# A Nanobody Against a Bacterial Acetyltransferase

The target is an acetyltransferase from Pseudomonadota, possibly a single domain of the full protein.

Target sequence: MEQQVLEEALRRVAEATRAACVRAAADGYERAGLGGLCEAGRWEMALDSIQSLDVKAIIGELSKVSSEASGADERDRAS

Starting design, a nanobody numbered sequentially along its chain: QVQLQESGGGLVQAGGSLRLSCAASGSGYIYHFMGWYRQAPGKEREFVAGIFIRGSAHYADSVKGRFTISRDNAKNTVYLQMNSLKPEDTAVYYCAVVARPSSSSSSSGSGLDWYWGQGTQVTVSS

This is the structural model for those sequences.
């Protein structure tokens, strides 16, 4: 795999993981707030939600997209 | 589905102690947070104490130093040791947990939700 293709794949994983972390934190914070937890408790739920992310599922979704893009990439580099 | 079984409530004199227990059942769930809320007649439900899966405990100011929360992750059970009880601690105590299915998909969000027990009465006589 070319270095540019590898760098793009790594960037996509990093971006997807960051997005998942932000969503998990927001969801955890909101859910704790619905139960009336104080700010310390809401923060801890957000952190716990990040720590509980299914990294395998994130990678699995990107592998499906990469497999489809790889087929198109052979004829045209426009994404 | 998550089911919560509370026990340990009752009548006790001021200065006394009680220990509440709540066992969570439901295969395939992760119990991220387990805790206790209470509601006195004519008042809104309020947070009492809660403990996260890694052991971090949180308390309402009104119970700090008197109540101790703990959990047994192997049994998915949370305990509330209530010491130096006062008449103002009289309330229905509700077990509450935040849990999600261990196999939840990332495409359907976290699956994280609150589950509530039926409540157990604690009455502290003066």
């Amino acid at each position: 795999m070319e270095q540019q293709v590898l760098e793009e794949a790594l960037r996509r994983v990093a971006e997807a993981t960051r997005a998942a972390c932000v969503r998990a934190a927001a969801d955890g914070y909101e859910r704790a707030g619905l139960g009336g937890l104080c700010e310390a408790g809401r923060w801890e739920m957000a952190l716990d939600s990040i720590q509980s992310l299914d990294v395998k599922a994130i990678i699995g979704e990107l592998s499906k997209v990469s497999s489809e893009a790889s087929g198109a990439d052979e004829r045209d580099r426009a994404s | 589905q998550v089911q919560l079984q509370e026990s340990g409530g009752g009548l006790v004199q001021a200065g006394g102690s009680l220990r509440l227990s709540c066992a969570a059942s439901g295969s395939g769930y992760i119990y991220h947070f387990m805790g206790w809320y209470r509601q006195a007649p004519g008042k809104e439900r309020e947070f009492v104490a809660g403990i996260f899966i890694r052991g971090s405990a949180h308390y309402a100011d009104s119970v700090k130093g008197r109540f101790t929360i703990s959990r047994d992750n192997a049994k998915n059970t949370v305990y509330l040791q209530m010491n130096s009880l006062k008449p103002e601690d009289t309330a229905v105590y509700y077990c509450a947990v935040v849990a999600r299915p261990s196999s939840s998909s990332s495409s359907s969000g976290s699956g994280l939700d609150w589950y509530w027990g039926q409540g157990t009465q604690v009455t502290v006589s003066s």

Every structure and every outcome described here is computed, not measured at the bench.

## Ser104→Tyr with Ser106→Gly

Both mutations fall in the nanobody's CDR3. In the starting design, Ser104 has no lasting contact with the target, and Ser106 only grazes the target's Ala57. With the pair in place, binding to the target rises, per model, and this design becomes the running best. Tyr104 now packs against Ala24 and Leu53 and forms a backbone-to-backbone hydrogen bond with Asp54, while the backbone of Gly106 hydrogen-bonds to Arg23. A large aromatic side chain probably fills space that serine left empty, though the two mutations are not separated here.

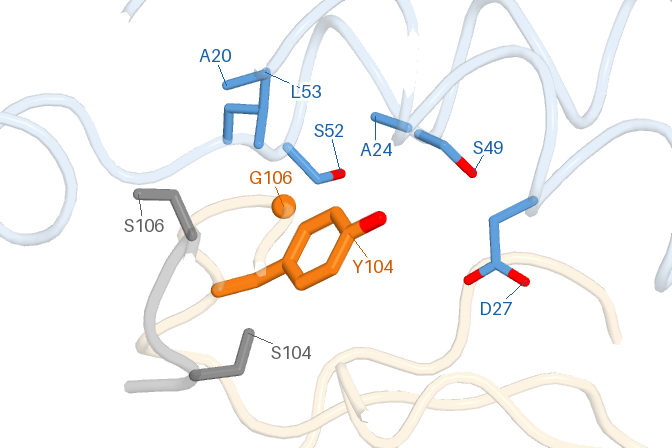
Ser104→Tyr and Ser106→Gly in close-up, with the old side chains gray, the new ones orange and target residues including Ala24, Asp27 and Leu53 blue. The close-ups each come from a single predicted structure, whose polar contacts are dashed; the text goes by what most predictions agree on, which may be fewer bonds.

## Ser102→Lys

Ser102, also in CDR3, makes no lasting contact with the target in the running best. The mutation swaps a small polar side chain for a long, positively charged one. Ser102→Lys leaves the nanobody an equally good binder, by prediction, and the running best stands. Lys102 makes only a marginal contact with the target's Asp54. The charges are opposite, but the contact is probably too slight to matter.

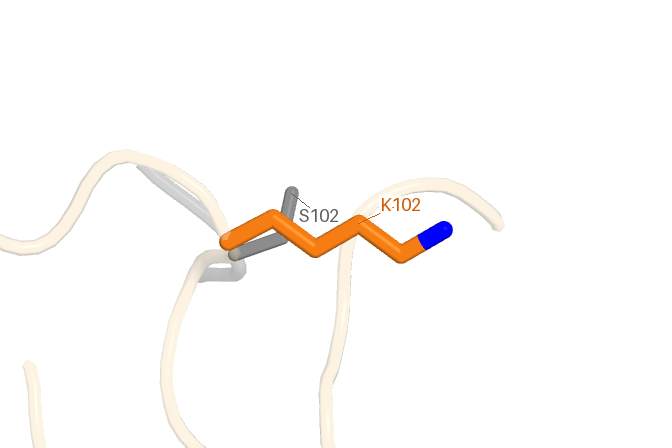
Ser102→Lys in close-up, with no target residue near enough to be drawn.

## Phe52→Val

Phe52 lies in CDR2 and packs against Gly41, Glu44 and Met45 on the target's helices. Valine keeps the hydrophobic character but loses the ring and much of the size. Model output for Phe52→Val: impaired binding to the target, so the running best is kept. Val52 still reaches Glu44 and Met45 but not Gly41, and elsewhere Tyr104 loses Ala24. The smaller side chain probably fills this surface less well.

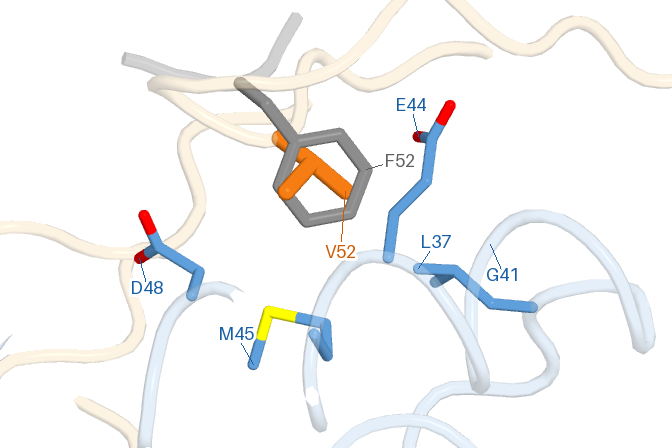
Phe52→Val in close-up, with target residues Gly41, Glu44 and Met45 among those drawn.

## Phe52→Tyr

The same CDR2 position now takes a tyrosine, which keeps the aromatic ring and adds a hydroxyl. The phenylalanine it replaces touches Gly41, Glu44 and Met45. The Phe52→Tyr change hurts predicted binding badly, and the running best is unchanged. Tyr52 keeps Gly41 and Glu44 but gives up Met45, and His58 of the nanobody loses its hydrogen bond to Glu44. The added polar group probably suits the greasy neighborhood of Met45 poorly.

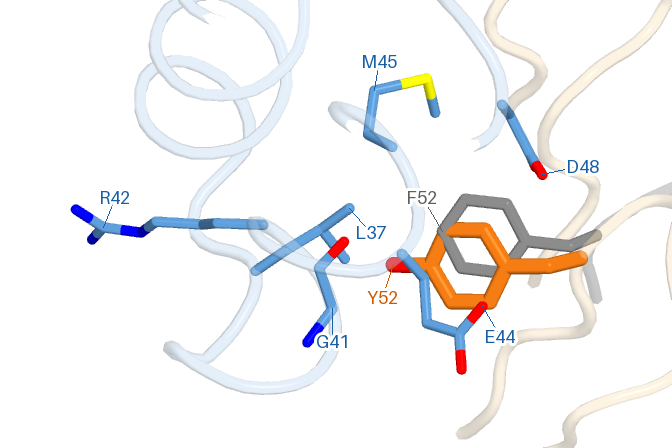
Phe52→Tyr in close-up, with target residues Gly41, Glu44 and Met45 among those drawn.

## Phe33→Tyr

Phe33, in CDR1, packs against Leu37, in a loop of the target, and Met45, on a helix. Tyrosine again adds only a hydroxyl. Predicted binding to the target after Phe33→Tyr: reduced, tentatively, and the running best remains in place. Tyr33 holds both of its contacts, while His58 loses its hydrogen bond to Glu44. One possible reason is that a polar hydroxyl is unwelcome beside two hydrophobic side chains.

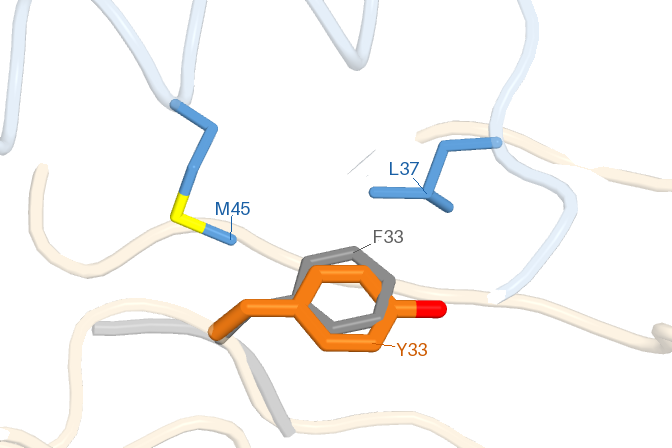
Phe33→Tyr in close-up beside target residues Leu37 and Met45.

## Ser56→Gln with Ser107→Thr

Ser56 in CDR2 hydrogen-bonds to the target's Glu44, and Ser107 in CDR3 does the same to Glu61. Both replacements are larger but still polar. Effect of the pair on the nanobody's predicted hold on the target: looser, so neither mutation is carried forward. Gln56 and Thr107 still pack against their glutamates, but both hydrogen bonds are gone, as is the one from His58 to Glu44. Losing these polar links probably costs binding, though the share of each mutation is unknown.

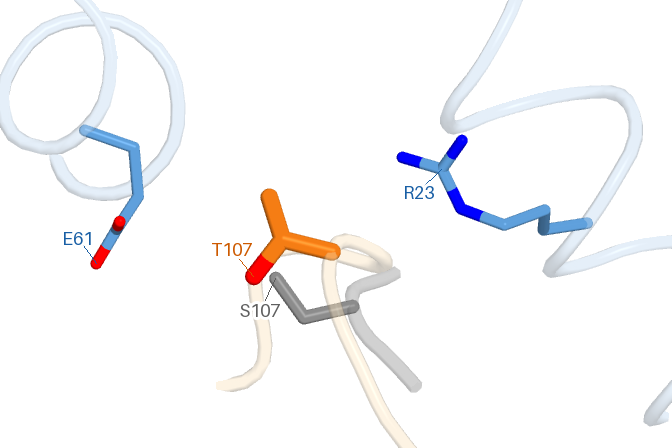
Ser107→Thr in close-up beside target residues Arg23 and Glu61.

## Phe52→Asp with Asp113→Ser

Position 52 now receives a negative charge in place of the ring that packs against Gly41, Glu44 and Met45. At the same time Asp113, a CDR3 residue that lightly touches the target's Arg31, becomes serine. With both mutations, binding to the target drops sharply, per model, and the running best holds. Neither new side chain is placed reliably enough to assign contacts. Aspartate near Glu44 would set like charges close together, a plausible cause, but the two mutations cannot be told apart.

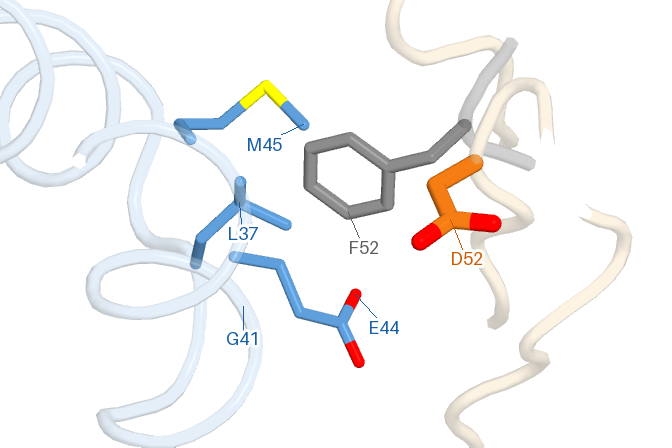
Phe52→Asp in close-up, with target residues Leu37, Gly41, Glu44 and Met45.

## Tyr104→Phe

Tyr104, in CDR3, packs against Ala24 and Leu53 and shares a backbone-to-backbone hydrogen bond with Asp54. Phenylalanine keeps the ring and drops the hydroxyl. Tyr104→Phe leaves the nanobody a weaker binder, by prediction, and tyrosine stays in the running best. Phe104 keeps Leu53 but loses both Ala24 and the backbone bond to Asp54; Ser110 gains packing against Asp27. The ring alone seems not to be enough, although the contacts do not show what the hydroxyl itself contributes.

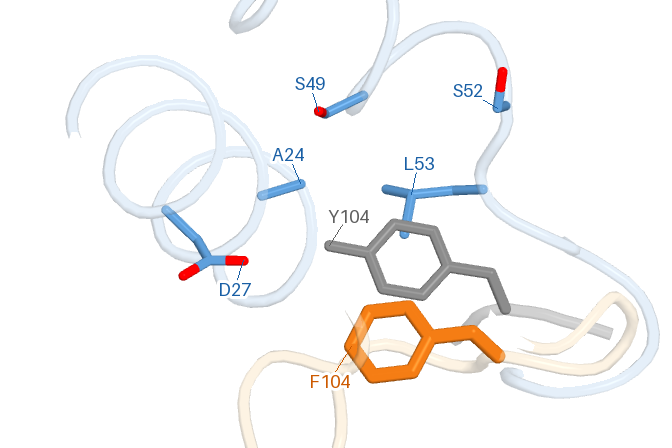
Tyr104→Phe in close-up, with target residues Ala24, Asp27 and Leu53 among those drawn.

## Arg54→Asn

Arg54, in CDR2, forms a salt bridge with the target's Asp48 and both hydrogen-bonds to and packs against Gln51. Asparagine is shorter and uncharged. Model output for Arg54→Asn: impaired binding to the target, and the running best carries on. Asn54 only brushes Glu44. New contacts from Arg100 to Ser52 and from Ser110 to Asp27 do not appear to compensate. The likely loss is the positive charge that answered Asp48.

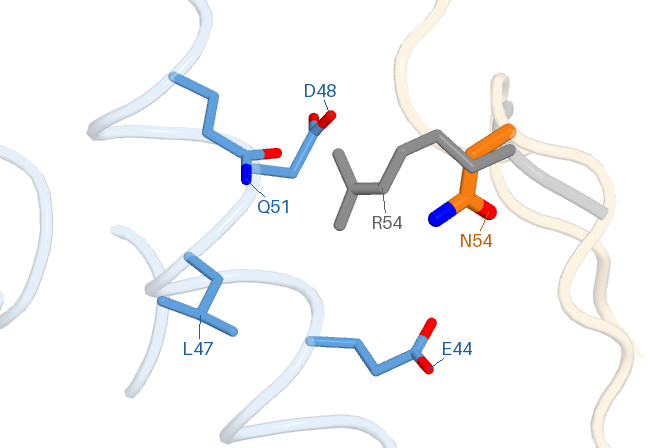
Arg54→Asn in close-up, with target residues Glu44, Asp48 and Gln51 among those drawn.

## Trp114→Leu

Trp114, near the end of CDR3, packs against Arg31 and Gly35, and its side chain hydrogen-bonds to the backbone of Arg31. Leucine is hydrophobic too, but smaller and unable to hydrogen-bond through its side chain. The Trp114→Leu change hurts predicted binding severely, and the running best is untouched. Leu114 has no lasting contact with the target, and His32 and His58 lose hydrogen bonds to Asp48 and Glu44. Leucine probably cannot replace the tryptophan's size or its polar link.

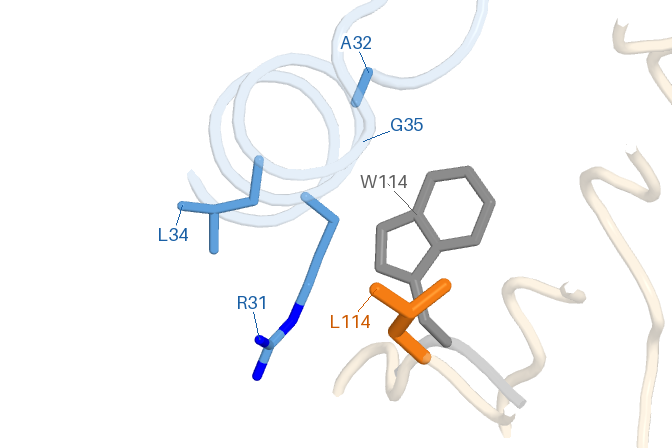
Trp114→Leu in close-up beside target residues Arg31, Ala32, Leu34 and Gly35.

## Ser103→Gly

Ser103, in CDR3 next to Tyr104, lies at the edge of contact with the target's Asp54 and Ala57. Glycine removes its side chain. Predicted binding to the target after Ser103→Gly: improved, tentatively, and the mutation enters the running best. Gly103 has the same faint contacts as before, so they do not explain the gain. Glycine's greater backbone freedom may help the loop settle, but that is only a guess.

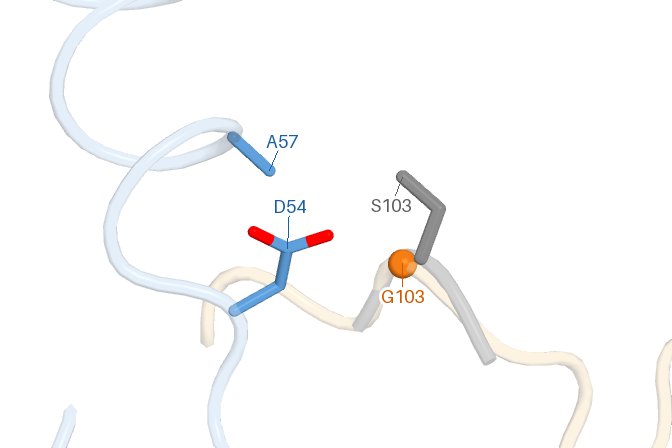
Ser103→Gly in close-up beside target residues Asp54 and Ala57.

## Ser105→Thr

Ser105, in CDR3, packs against Ala57 and Ile58 on a target helix. Threonine adds a methyl group and keeps the hydroxyl. Effect of Ser105→Thr on the predicted hold on the target: neither tighter nor looser, so serine stays. Thr105 keeps both contacts and adds packing and a hydrogen bond to Glu61, while His58 loses its hydrogen bond to Glu44. The gain and the loss may roughly cancel.

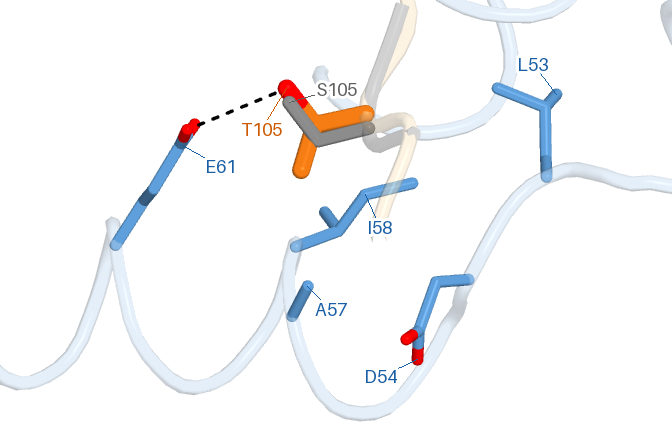
Ser105→Thr in close-up, with target residues Ala57, Ile58 and Glu61 among those drawn.

## Ser105→Leu

At the same position, leucine replaces the small polar serine and its packing against Ala57 and Ile58 with a bulkier, wholly hydrophobic side chain. Binding to the target drops steeply, per model, and the running best keeps Ser105. Leu105 touches Ala57 and Glu61 but not Ile58. Farther off, Arg100 loses its salt bridge with Asp27 and Trp114 its packing against Leu37. The added bulk probably disturbs the way CDR3 sits.

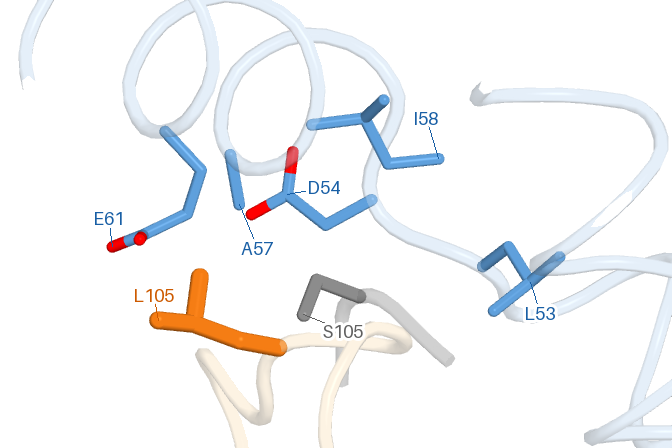
Ser105→Leu in close-up, with target residues Ala57, Ile58 and Glu61 among those drawn.

## Val98→Leu

Val98, at the start of CDR3, packs against the target's Met45. Leucine is slightly larger and equally hydrophobic. Val98→Leu leaves the nanobody a stronger binder, by prediction, and becomes part of the running best. Leu98 keeps Met45 and adds Arg31 and Ala32. His32 and Leu112 also come to pack against Met45, while Phe33 leaves it. The longer side chain probably covers more of the helical surface.

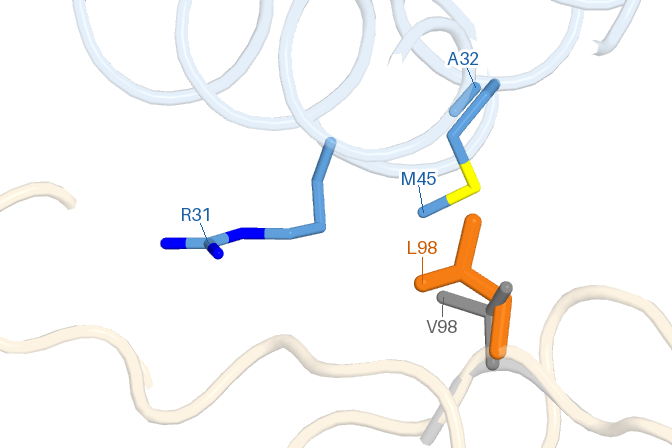
Val98→Leu in close-up beside target residues Arg31, Ala32 and Met45.

## Phe33→Met

In the running best, Phe33 of CDR1 packs against Leu37 alone. Methionine gives up the ring but stays hydrophobic. Model output for Phe33→Met: unaltered binding to the target, and the running best retains phenylalanine. Met33 still packs against Leu37, and His32 gains a hydrogen bond to Asp48. Hydrophobic character probably matters more here than aromaticity.

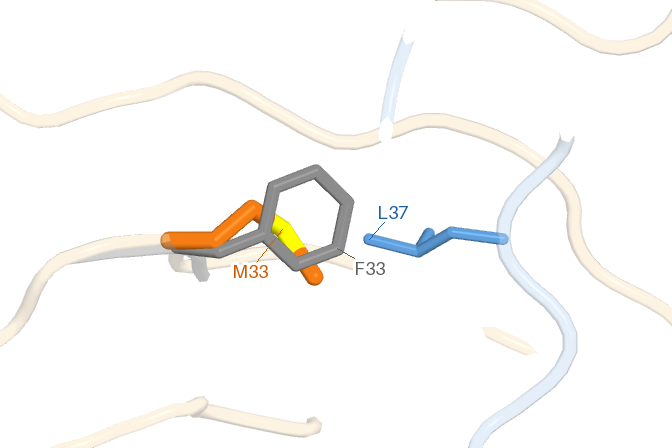
Phe33→Met in close-up beside target residue Leu37.

## Leu98→Val with Gly106→Pro

This design returns position 98 to valine, giving up a leucine that packs against Arg31, Ala32 and Met45. It also puts proline at Gly106, whose backbone hydrogen-bonds to Arg23. The combined change hurts predicted binding heavily, and neither mutation is kept. Val98 retains only Met45. Pro106 keeps the bond to Arg23 and even adds packing against Ala57 and Ile58. The shorter valine probably accounts for part of the loss, given the earlier gain with leucine; proline's share is unresolved.

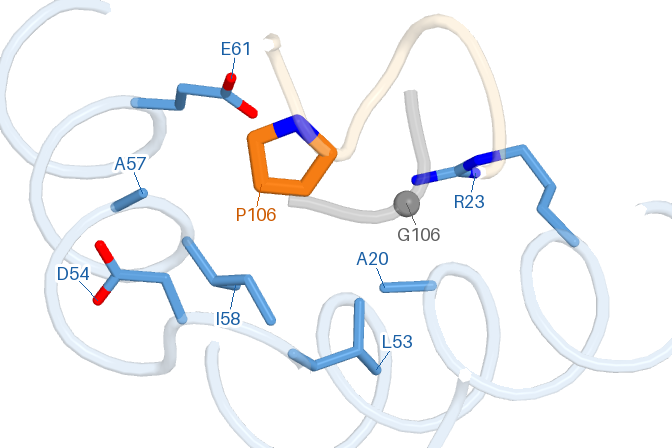
Gly106→Pro in close-up, with target residues Arg23, Ala57 and Ile58 among those drawn.

## Leu112→Glu

Leu112, late in CDR3, packs against Asp27, Arg31 and Met45, and its backbone hydrogen-bonds to Arg31. Glutamate brings a negative charge. Predicted binding to the target after Leu112→Glu: strongly reduced, tentatively, and leucine remains. Glu112 keeps its contacts with Arg31 but loses Asp27 and Met45, and Arg54 loses its salt bridge with Asp48. A charge that suits Arg31 is probably a poor neighbor for Asp27 and Met45.

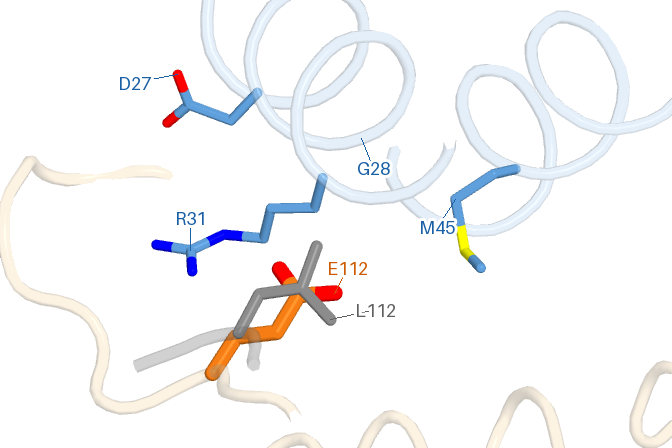
Leu112→Glu in close-up beside target residues Asp27, Gly28, Arg31 and Met45.

## The Best Design

The overall best carries Val98→Leu, Ser103→Gly, Ser104→Tyr and Ser106→Gly, and is predicted to bind far better than the starting design.

Best design: QVQLQESGGGLVQAGGSLRLSCAASGSGYIYHFMGWYRQAPGKEREFVAGIFIRGSAHYADSVKGRFTISRDNAKNTVYLQMNSLKPEDTAVYYCAVLARPSGYSGSSGSGLDWYWGQGTQVTVSS

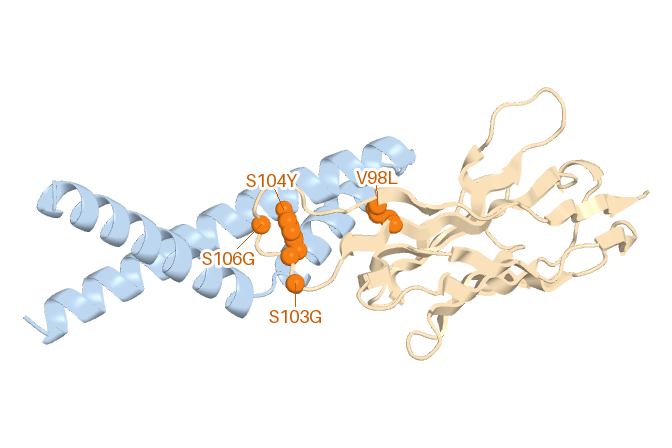
The whole final complex, with the target pale blue, the nanobody pale orange and the side chains that differ from the start shown as orange spheres.

## What This Target Wants From a Binder

The predictions favor a hydrophobic center ringed by polar and charged contacts. Around the target's Leu37, Gly41 and Met45, position 52 favors phenylalanine: valine, tyrosine and, in a paired change, aspartate all fare worse. Position 33 accepts phenylalanine or methionine but not tyrosine. Position 98 favors leucine over valine, and position 112 favors leucine over glutamate.

At the rim, position 54 wants arginine to meet Asp48, and position 114 wants tryptophan against Arg31 and Gly35. Position 104 favors tyrosine over phenylalanine. Position 105 should stay small: serine and threonine do equally well, leucine poorly. Glycine helps at 103 for reasons the contacts leave open, while lysine at 102 adds nothing.

Some lessons stay provisional because mutations came together. Serines at 56 and 107 look worth keeping for their hydrogen bonds to Glu44 and Glu61, and glycine at 106 looks safer than proline. Above all, the predictions advise against placing negative charge or extra polarity in the hydrophobic center, and against trimming the large side chains that fill it.